Nanobody mutations against a CENP-V/GFA domain-containing protein

The target is a CENP-V/GFA domain-containing protein from Pseudomonadota.

Target sequence: MKVTGKCLCEQVRYQINGPLHNASHCHCSMCRRQHGSAFATYASVTPSNFTWLSGSELVECYETANGGGWCFCRVCGATLAGMDNGQITSITLGTVEGDPGITPQYHIFVDSKASWYTISDKLVQYSQRKPDTPSDH

Starting nanobody, numbered sequentially like the target: QVQLQESGGGLVQSGGSLRLSCAASRNISSNFAMGWYRQAPGNQRELVASINSLGYTRYVDSVKGRFTISRDIAENTVYLQMNSLNPEDTAVYYCKGRLVTTRGITTYWGKGTQVTVSS

Predicted structure:
């Protein structure tokens, strides 16, 4: 399975050579602010399957105090990937070209949901992280 | 392979100042972000300050207004100016570098430099 993605200005491109896992909608306040949206939708990647195809010199990352963070295009601002423990561990599904081969499976951090947004799908909702999964942020 | 070398640590009285330096063995002008972390005995390593490849800085709340991170691109060096030090700032301070490569990201750590603030 090969998945590709790009930023808004198309200068940064990435590839994932393998399946995506644990696709979710994250309502935590950091995800909302980092993505400028009601929630972030992303999926986990195995770090060794991830490659920047072009524009890696334009990639900038924001690290949180506890070692997580996000990588984005410094030219157009698009958030592309998440990181943890010094590795790329997730990608933002909105940046994927075509079908990622997975759909969102649940909502996490619903206790932090934006007050102006109403979840209308039937997916499982977790108040915090999903039990027994690695952090995605 | 990037190497990071810290210097400038030592013993200082409460209220005093120190300036830490971290020299990198590569050009720091693109896609290489740097920062300072610290670890006191019995605690986990925590972020103190960082500066991204564009020059934007970030600080943990406990050091805002007292510490300043800066860099000299020509010397491939990042600095941490530490003012108004108090005993709670006592820790080993580590330089961290993060490089975006075609395989994702790669993280480098220095060996650390001790900062001790006496009362």

All structures and outcomes here are computed predictions, judged at the binding interface rather than measured.

The first mutant has lysine in place of the nanobody's Leu54, a CDR2 residue resting against target Arg74. Predicted binding is essentially unchanged, and the starting design remains the incumbent. The lysine only grazes target Glu60 and Arg74, while binder Thr107 gains a hydrogen bond to the backbone of target Gly86. Any attraction to the glutamate may be offset by the neighboring arginine.

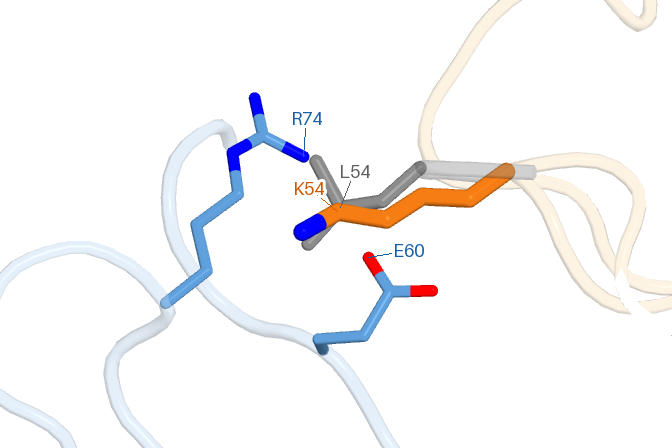
Lysine in place of Leu54 near target Glu60 and Arg74, with the old side chain gray, the new one orange and target residues blue. These views use one predicted model apiece and draw its polar contacts as dashes; a bond that most other predictions lack is treated as absent in the text.

Next comes tryptophan in place of Ile105, which lies in CDR3 against target Met83, Gly86 and Gln87. The model makes this mutant far less likely to bind and finds no reliable pose. The indole is probably too bulky for a site that accommodates a compact, branched side chain.

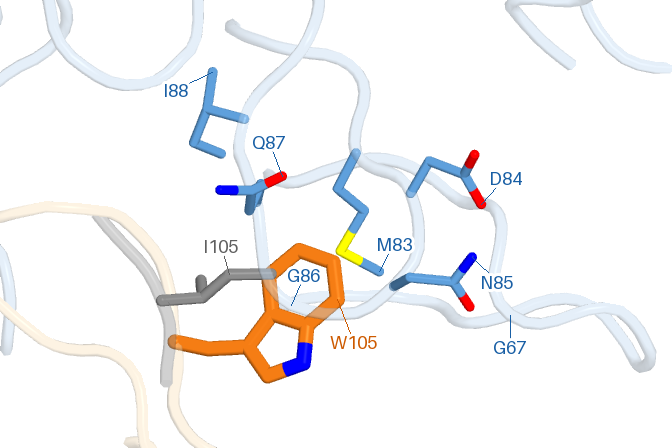
Tryptophan in place of Ile105, with target Met83, Gly86, Gln87 and Ile88.

Methionine in place of Leu54, the contact with target Arg74, is paired with tyrosine in place of Thr107, which skims target Gly86 from CDR3. Predicted binding improves, and this becomes the incumbent. Met54 reaches both Glu60 and Arg74 of the target, and Tyr107 lies against Gly86 and Glu63, hydrogen bonding to the latter. Binder Arg98 gives up its backbone hydrogen bond to target Cys61 and its contact with Met83. Both longer side chains plausibly cover more surface, but their contributions cannot be separated.

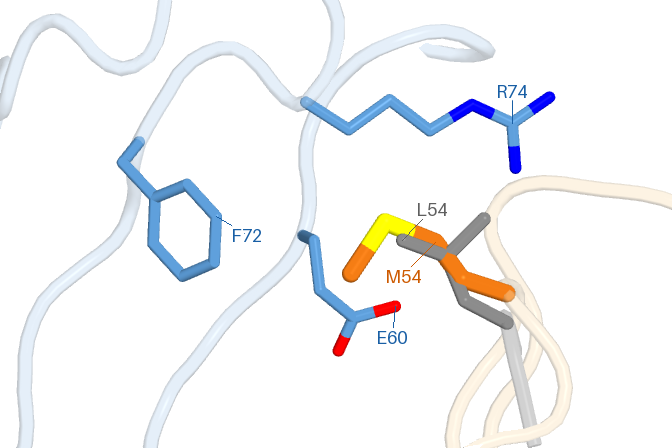
Methionine in place of Leu54, with target Glu60, Phe72 and Arg74.

The next mutant has serine in place of Asn52, which sits against target Glu60, and alanine in place of Tyr107, the partner of target Glu63 and Gly86. Predicted binding is reduced. Both smaller residues fall almost out of contact. Binder Arg98 recovers its earlier contacts but loses its salt bridge to target Glu60, and binder Met54 leaves that glutamate too, so a thinner interface there may be part of the cost.

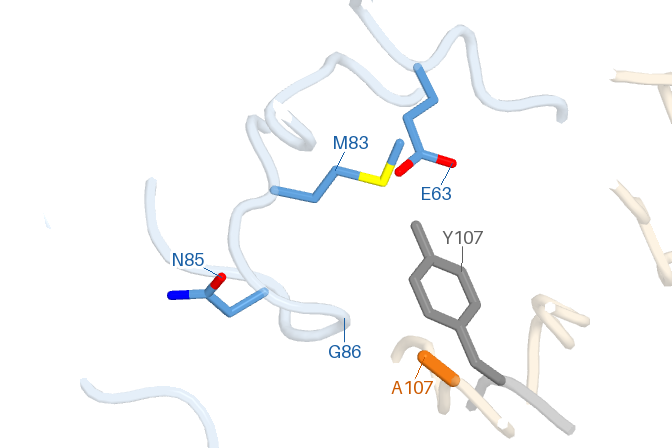
Alanine in place of Tyr107, with target Glu63, Met83 and Gly86.

Threonine in place of Arg58 comes together with threonine in place of Tyr107. The CDR2 arginine lies along target Tyr62 and hydrogen bonds to the backbone of Glu63, whose side chain the binder's tyrosine engages. Predicted binding falls sharply. Thr58 makes no lasting contact, and Thr107 only brushes target Gly86. Since the starting design managed with Thr107, suspicion falls mainly on position 58, where threonine lacks the reach of arginine.

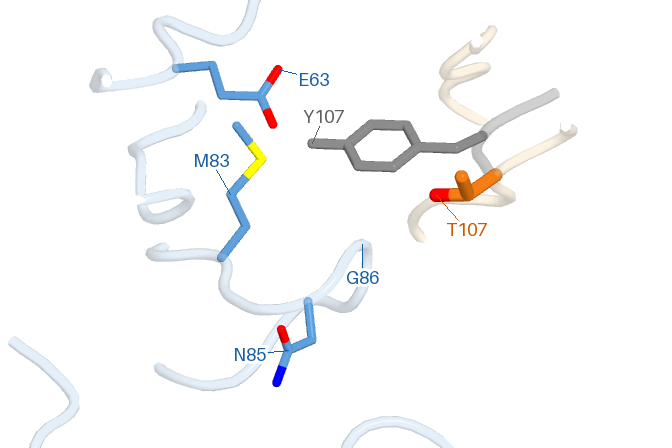
Threonine in place of Tyr107, with target Glu63, Met83 and Gly86.

Within CDR3, a mutant combines isoleucine in place of Val100, serine in place of Thr102 and histidine in place of Tyr107. The valine touches target Trp52, Ser56 and Val59, the threonine pairs backbone to backbone with Trp52, and the tyrosine meets Glu63 and Gly86. By the model, it is less likely to bind. Ile100 and Ser102 keep the old contacts, whereas His107 leaves Glu63 and hydrogen bonds to the Gly86 backbone. Binder Gly104 also loses its backbone hydrogen bond to Trp52. The loop may sit less well, though no single mutation can be blamed.

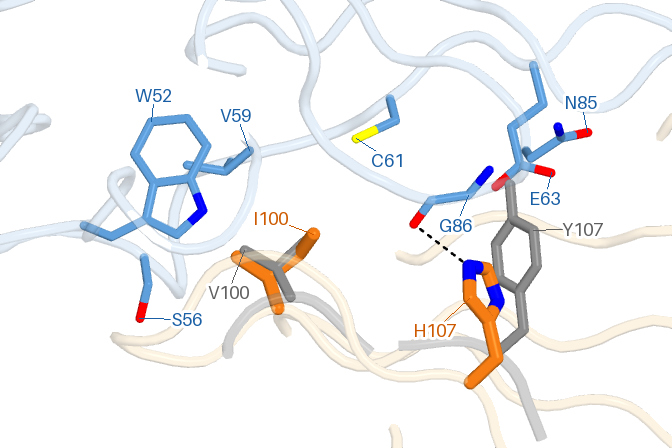
Isoleucine in place of Val100 and histidine in place of Tyr107, with target Trp52, Ser56, Val59, Glu63 and Gly86.

Valine in place of Met34 alters a CDR1 residue with no persistent target contact. Predicted binding is about the same, and the incumbent stays. The valine also keeps clear of the target. The salt bridge from binder Lys96 to target Glu63 and the bond from binder Gly104 to target Trp52 both drop out, suggesting that neither is decisive alone.

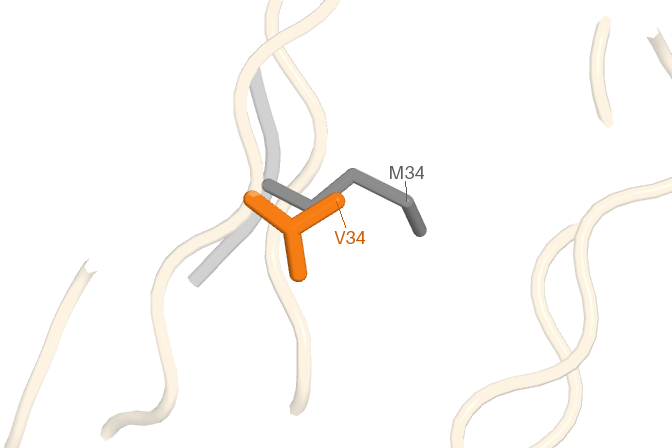
Valine in place of Met34, with no target residue close enough to be drawn.

In CDR2, tyrosine in place of Ser53 accompanies tryptophan in place of Arg58. The serine hydrogen bonds to target Glu60 through both backbone and side chain, and the arginine meets target Tyr62 and Glu63. Predicted binding is greatly reduced, with no dependable pose. A ring could crowd Glu60, and tryptophan is unlikely to reproduce the arginine's hydrogen bonding; either might suffice.

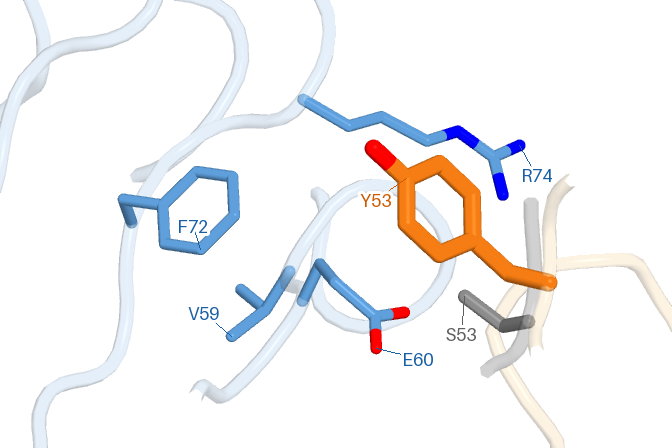
Tyrosine in place of Ser53, with target Val59, Glu60, Phe72 and Arg74.

Another mutant carries isoleucine in place of Arg58, threonine in place of Arg103 and glutamate in place of Gly104. Arg58 holds target Tyr62 and Glu63, Arg103 just reaches target Pro47 and Phe50, and the Gly104 backbone bonds to target Trp52. It is much less likely to bind, and the model cannot place it with confidence. Losing the Arg58 contacts or adding bulk at the glycine could be responsible, as could moving the nanobody's charge negative against an acidic patch.

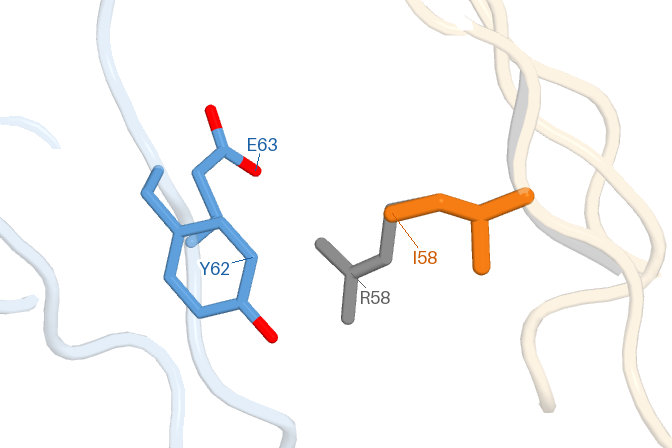
Isoleucine in place of Arg58, laid onto the earlier design's pose beside target Tyr62 and Glu63.

Threonine in place of Ser53 adds a methyl group to a hydrogen-bonding partner of target Glu60. Predicted binding holds level, so the mutation is not kept. Thr53 preserves the serine's bonds, nestles against Glu60 and adds a hydrogen bond to target Arg74. Elsewhere, binder Gly104 loses its bond to target Trp52, and binder Tyr107 sits less closely against target Glu63, so gains and losses may cancel.

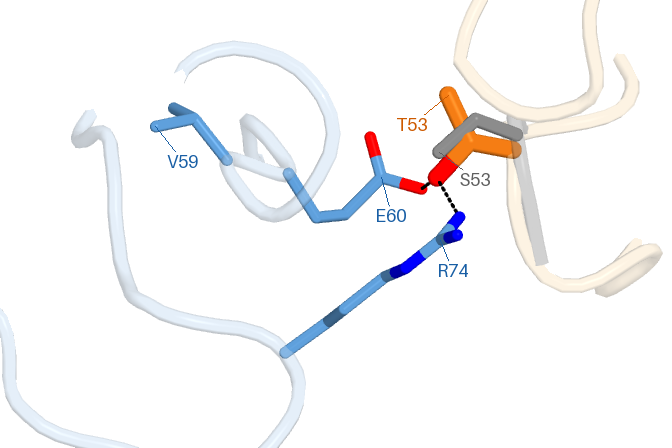
Threonine in place of Ser53, with target Val59, Glu60 and Arg74.

Aspartate in place of Gly104 tests the residue whose backbone bonds to target Trp52. Predicted binding drops steeply. That bond disappears, the aspartate merely grazes target Gly86, and binder Val100 slips away from target Ser56. The same bond has been lost before without penalty, so the likelier trouble is fitting a side chain, especially a charged one, into this part of the loop.

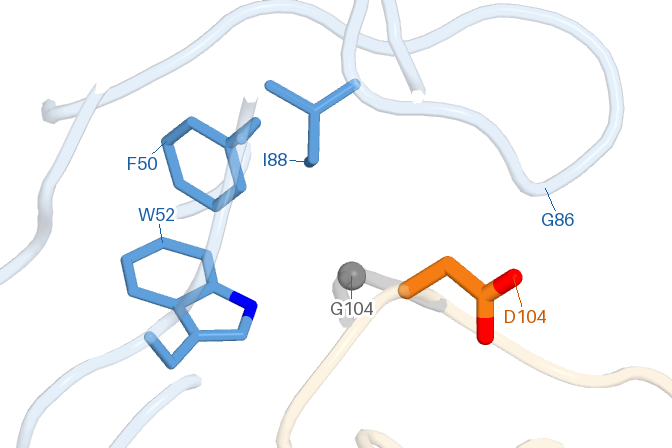
Aspartate in place of Gly104, with target Phe50, Trp52, Gly86 and Ile88.

Histidine in place of Ile105, which touches target Met83 and Gly86, is combined with asparagine in place of Tyr107, which touches target Glu63 and Gly86. The model rates binding as far less likely and offers no trustworthy pose. Together with the tryptophan result, this suggests that position 105 prefers an aliphatic side chain, although the asparagine may contribute.

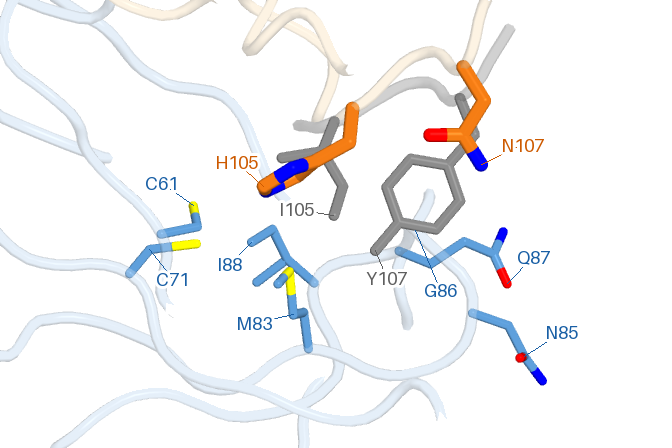
Histidine in place of Ile105 and asparagine in place of Tyr107, with target Cys61, Met83, Gly86 and Ile88.

Serine in place of Gly104 returns to the backbone contact with target Trp52. Predicted binding is reduced, though less than with aspartate. The Trp52 bond is again lost, and binder Ile105 now touches target Cys61 and pairs with the Gly86 backbone. Even a small neutral side chain seems to rearrange the loop, perhaps because the fit depends on glycine's size or backbone freedom.

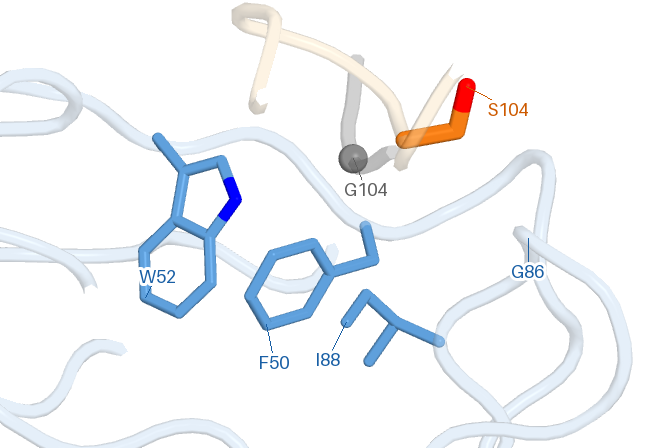
Serine in place of Gly104, with target Phe50, Trp52, Gly86 and Ile88.

The next mutant brings arginine in place of Asn31, threonine in place of Ser53 and leucine in place of Tyr107. The asparagine touches target Glu57 from CDR1, the serine bonds to Glu60, and the tyrosine meets Glu63 and Gly86. This one is more likely to bind, by the model, and takes over as incumbent. Arg31 lies against Glu57, plausibly helped by opposite charge although no salt bridge appears. Thr53 bonds to target Glu60 and Arg74, and Leu107 keeps only the Gly86 contact, so the tyrosine's hydrogen bond is dispensable here. Thr53 was neutral alone, which points to the other mutations or to the combination.

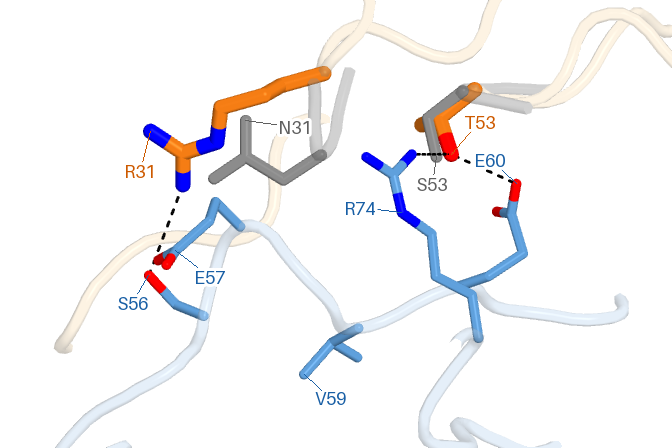
Threonine in place of Ser53 and arginine in place of Asn31, with target Glu57, Glu60 and Arg74.

Asparagine in place of Arg58, proline in place of Arg103 and serine in place of Leu107 are then made together. In the incumbent, Arg58 hydrogen bonds to target Tyr62 and the Glu63 backbone, Arg103 bonds to the backbone of target Ser48, and Leu107 rests against target Gly86. Predicted binding is much reduced, and no convincing pose emerges. Asparagine is probably too short to substitute at 58, and proline may distort CDR3, but the causes are entangled.

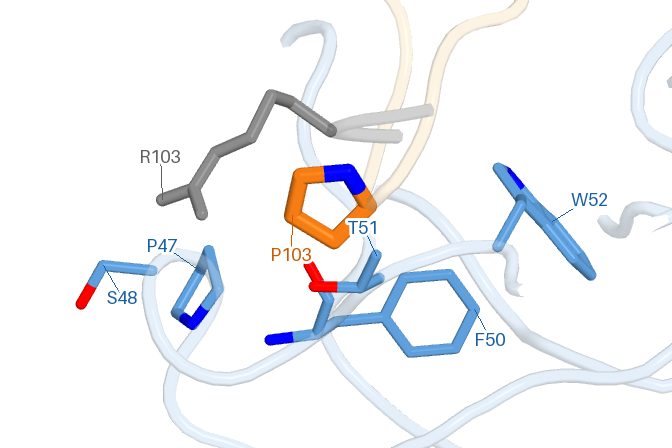
Proline in place of Arg103, laid onto the earlier design's pose near target Pro47, Ser48, Phe50 and Trp52.

Glutamate in place of Arg31, beside target Glu57, is paired with serine in place of Thr53, which engages target Glu60 and Arg74. The model finds this mutant less likely to bind. Glu31 brings a like charge close to Glu57, while Ser53 keeps the Glu60 hydrogen bonds but loses Arg74. Serine and threonine were interchangeable earlier, so repulsion is the more plausible explanation.

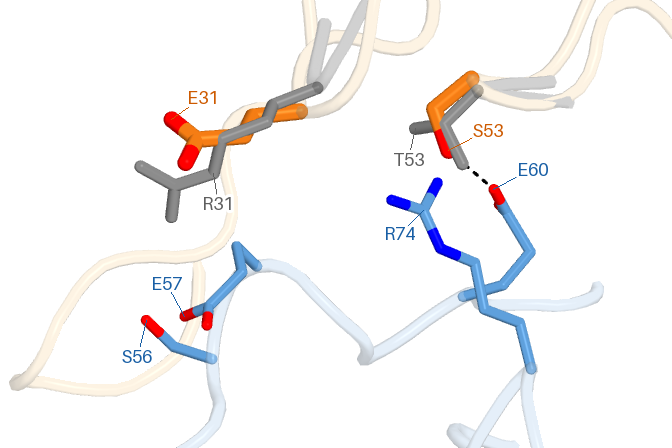
Serine in place of Thr53 and glutamate in place of Arg31, with target Glu57, Glu60 and Arg74.

Isoleucine in place of Thr101 changes a CDR3 residue that only skims target Trp52 and Ser56. Predicted binding is improved, making this the incumbent. The isoleucine has just a glancing contact with Trp52, so the contacts do not explain the gain.

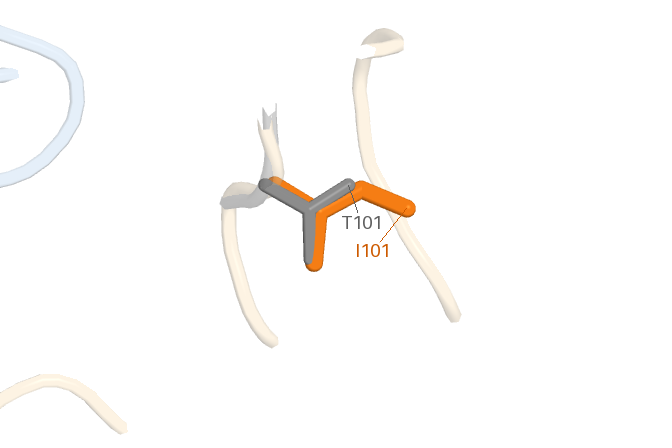
Isoleucine in place of Thr101, with no target residue close enough to be drawn.

A further mutant has isoleucine in place of Thr53, glycine in place of Arg103 and lysine in place of Ile105. The threonine bonds to target Glu60, the arginine brushes Pro47, Ser48 and Phe50, and the isoleucine lies against Met83 and Gly86. Predicted binding is far poorer, with no reliable pose. Removing the hydroxyl beside Glu60 and putting a charge against Met83 are both plausible causes, and the glycine may loosen the loop.

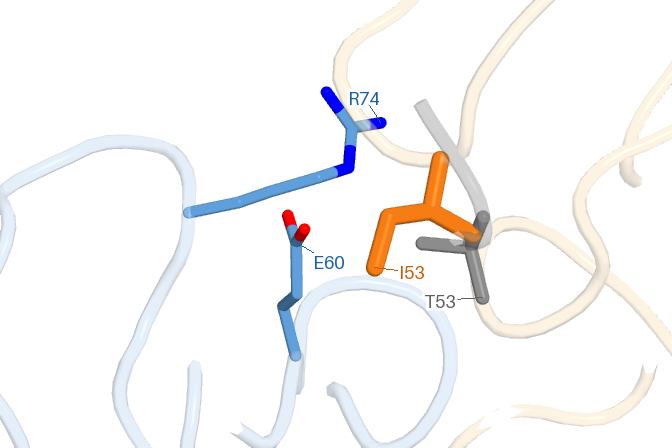
Isoleucine in place of Thr53, with target Glu60 and Arg74.

The best design overall is therefore the one that gained Ile101, carrying Arg31, Thr53, Met54 and Leu107 forward with it. Its predicted binding is much better than that of the start, and its modelled interface is moderately confident.

Final sequence: QVQLQESGGGLVQSGGSLRLSCAASRNISSRFAMGWYRQAPGNQRELVASINTMGYTRYVDSVKGRFTISRDIAENTVYLQMNSLNPEDTAVYYCKGRLVITRGITLYWGKGTQVTVSS

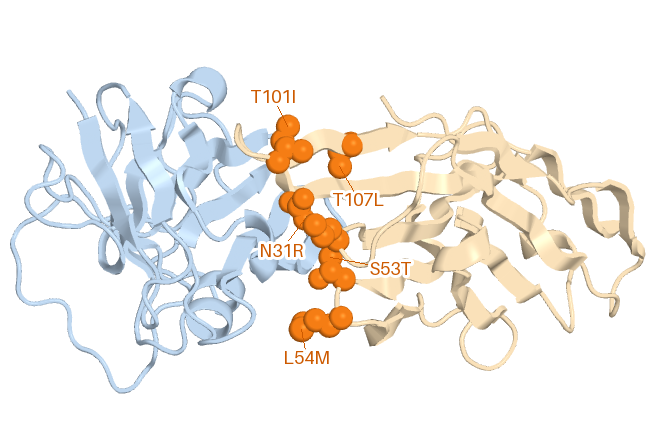
The final complex, with the target pale blue, the nanobody pale orange and the side chains that differ from the start as orange spheres.

The predictions favor a binder that meets the target's strand from Glu60 to Glu63 with positive charges and hydrogen-bond donors. Binder Arg98 forms salt bridges with both glutamates, and Lys96 and framework Tyr37 also engage Glu63. Around Glu60, the preferred set is Asn52, a small hydroxyl residue at 53 and methionine at 54. Arginine looks important at 58, along target Tyr62: every mutant replacing it fares far worse, though each carries other mutations. Near target Glu57, position 31 appears to prefer a positive charge to a negative one.

The rest of the interface favors compact hydrophobic side chains and an undisturbed CDR3 backbone. Binder Val100 covers target Trp52, Ser56 and Val59, while the backbones of Thr102 and Gly104 bond to Trp52. Ile105 suits target Met83 and Gly86, leucine or tyrosine serves at 107, and isoleucine is favored at 101 for reasons that remain unclear. The predictions argue against any side chain tried at 104, against tryptophan and probably polar residues at 105, and against bulky or nonpolar replacements at 53.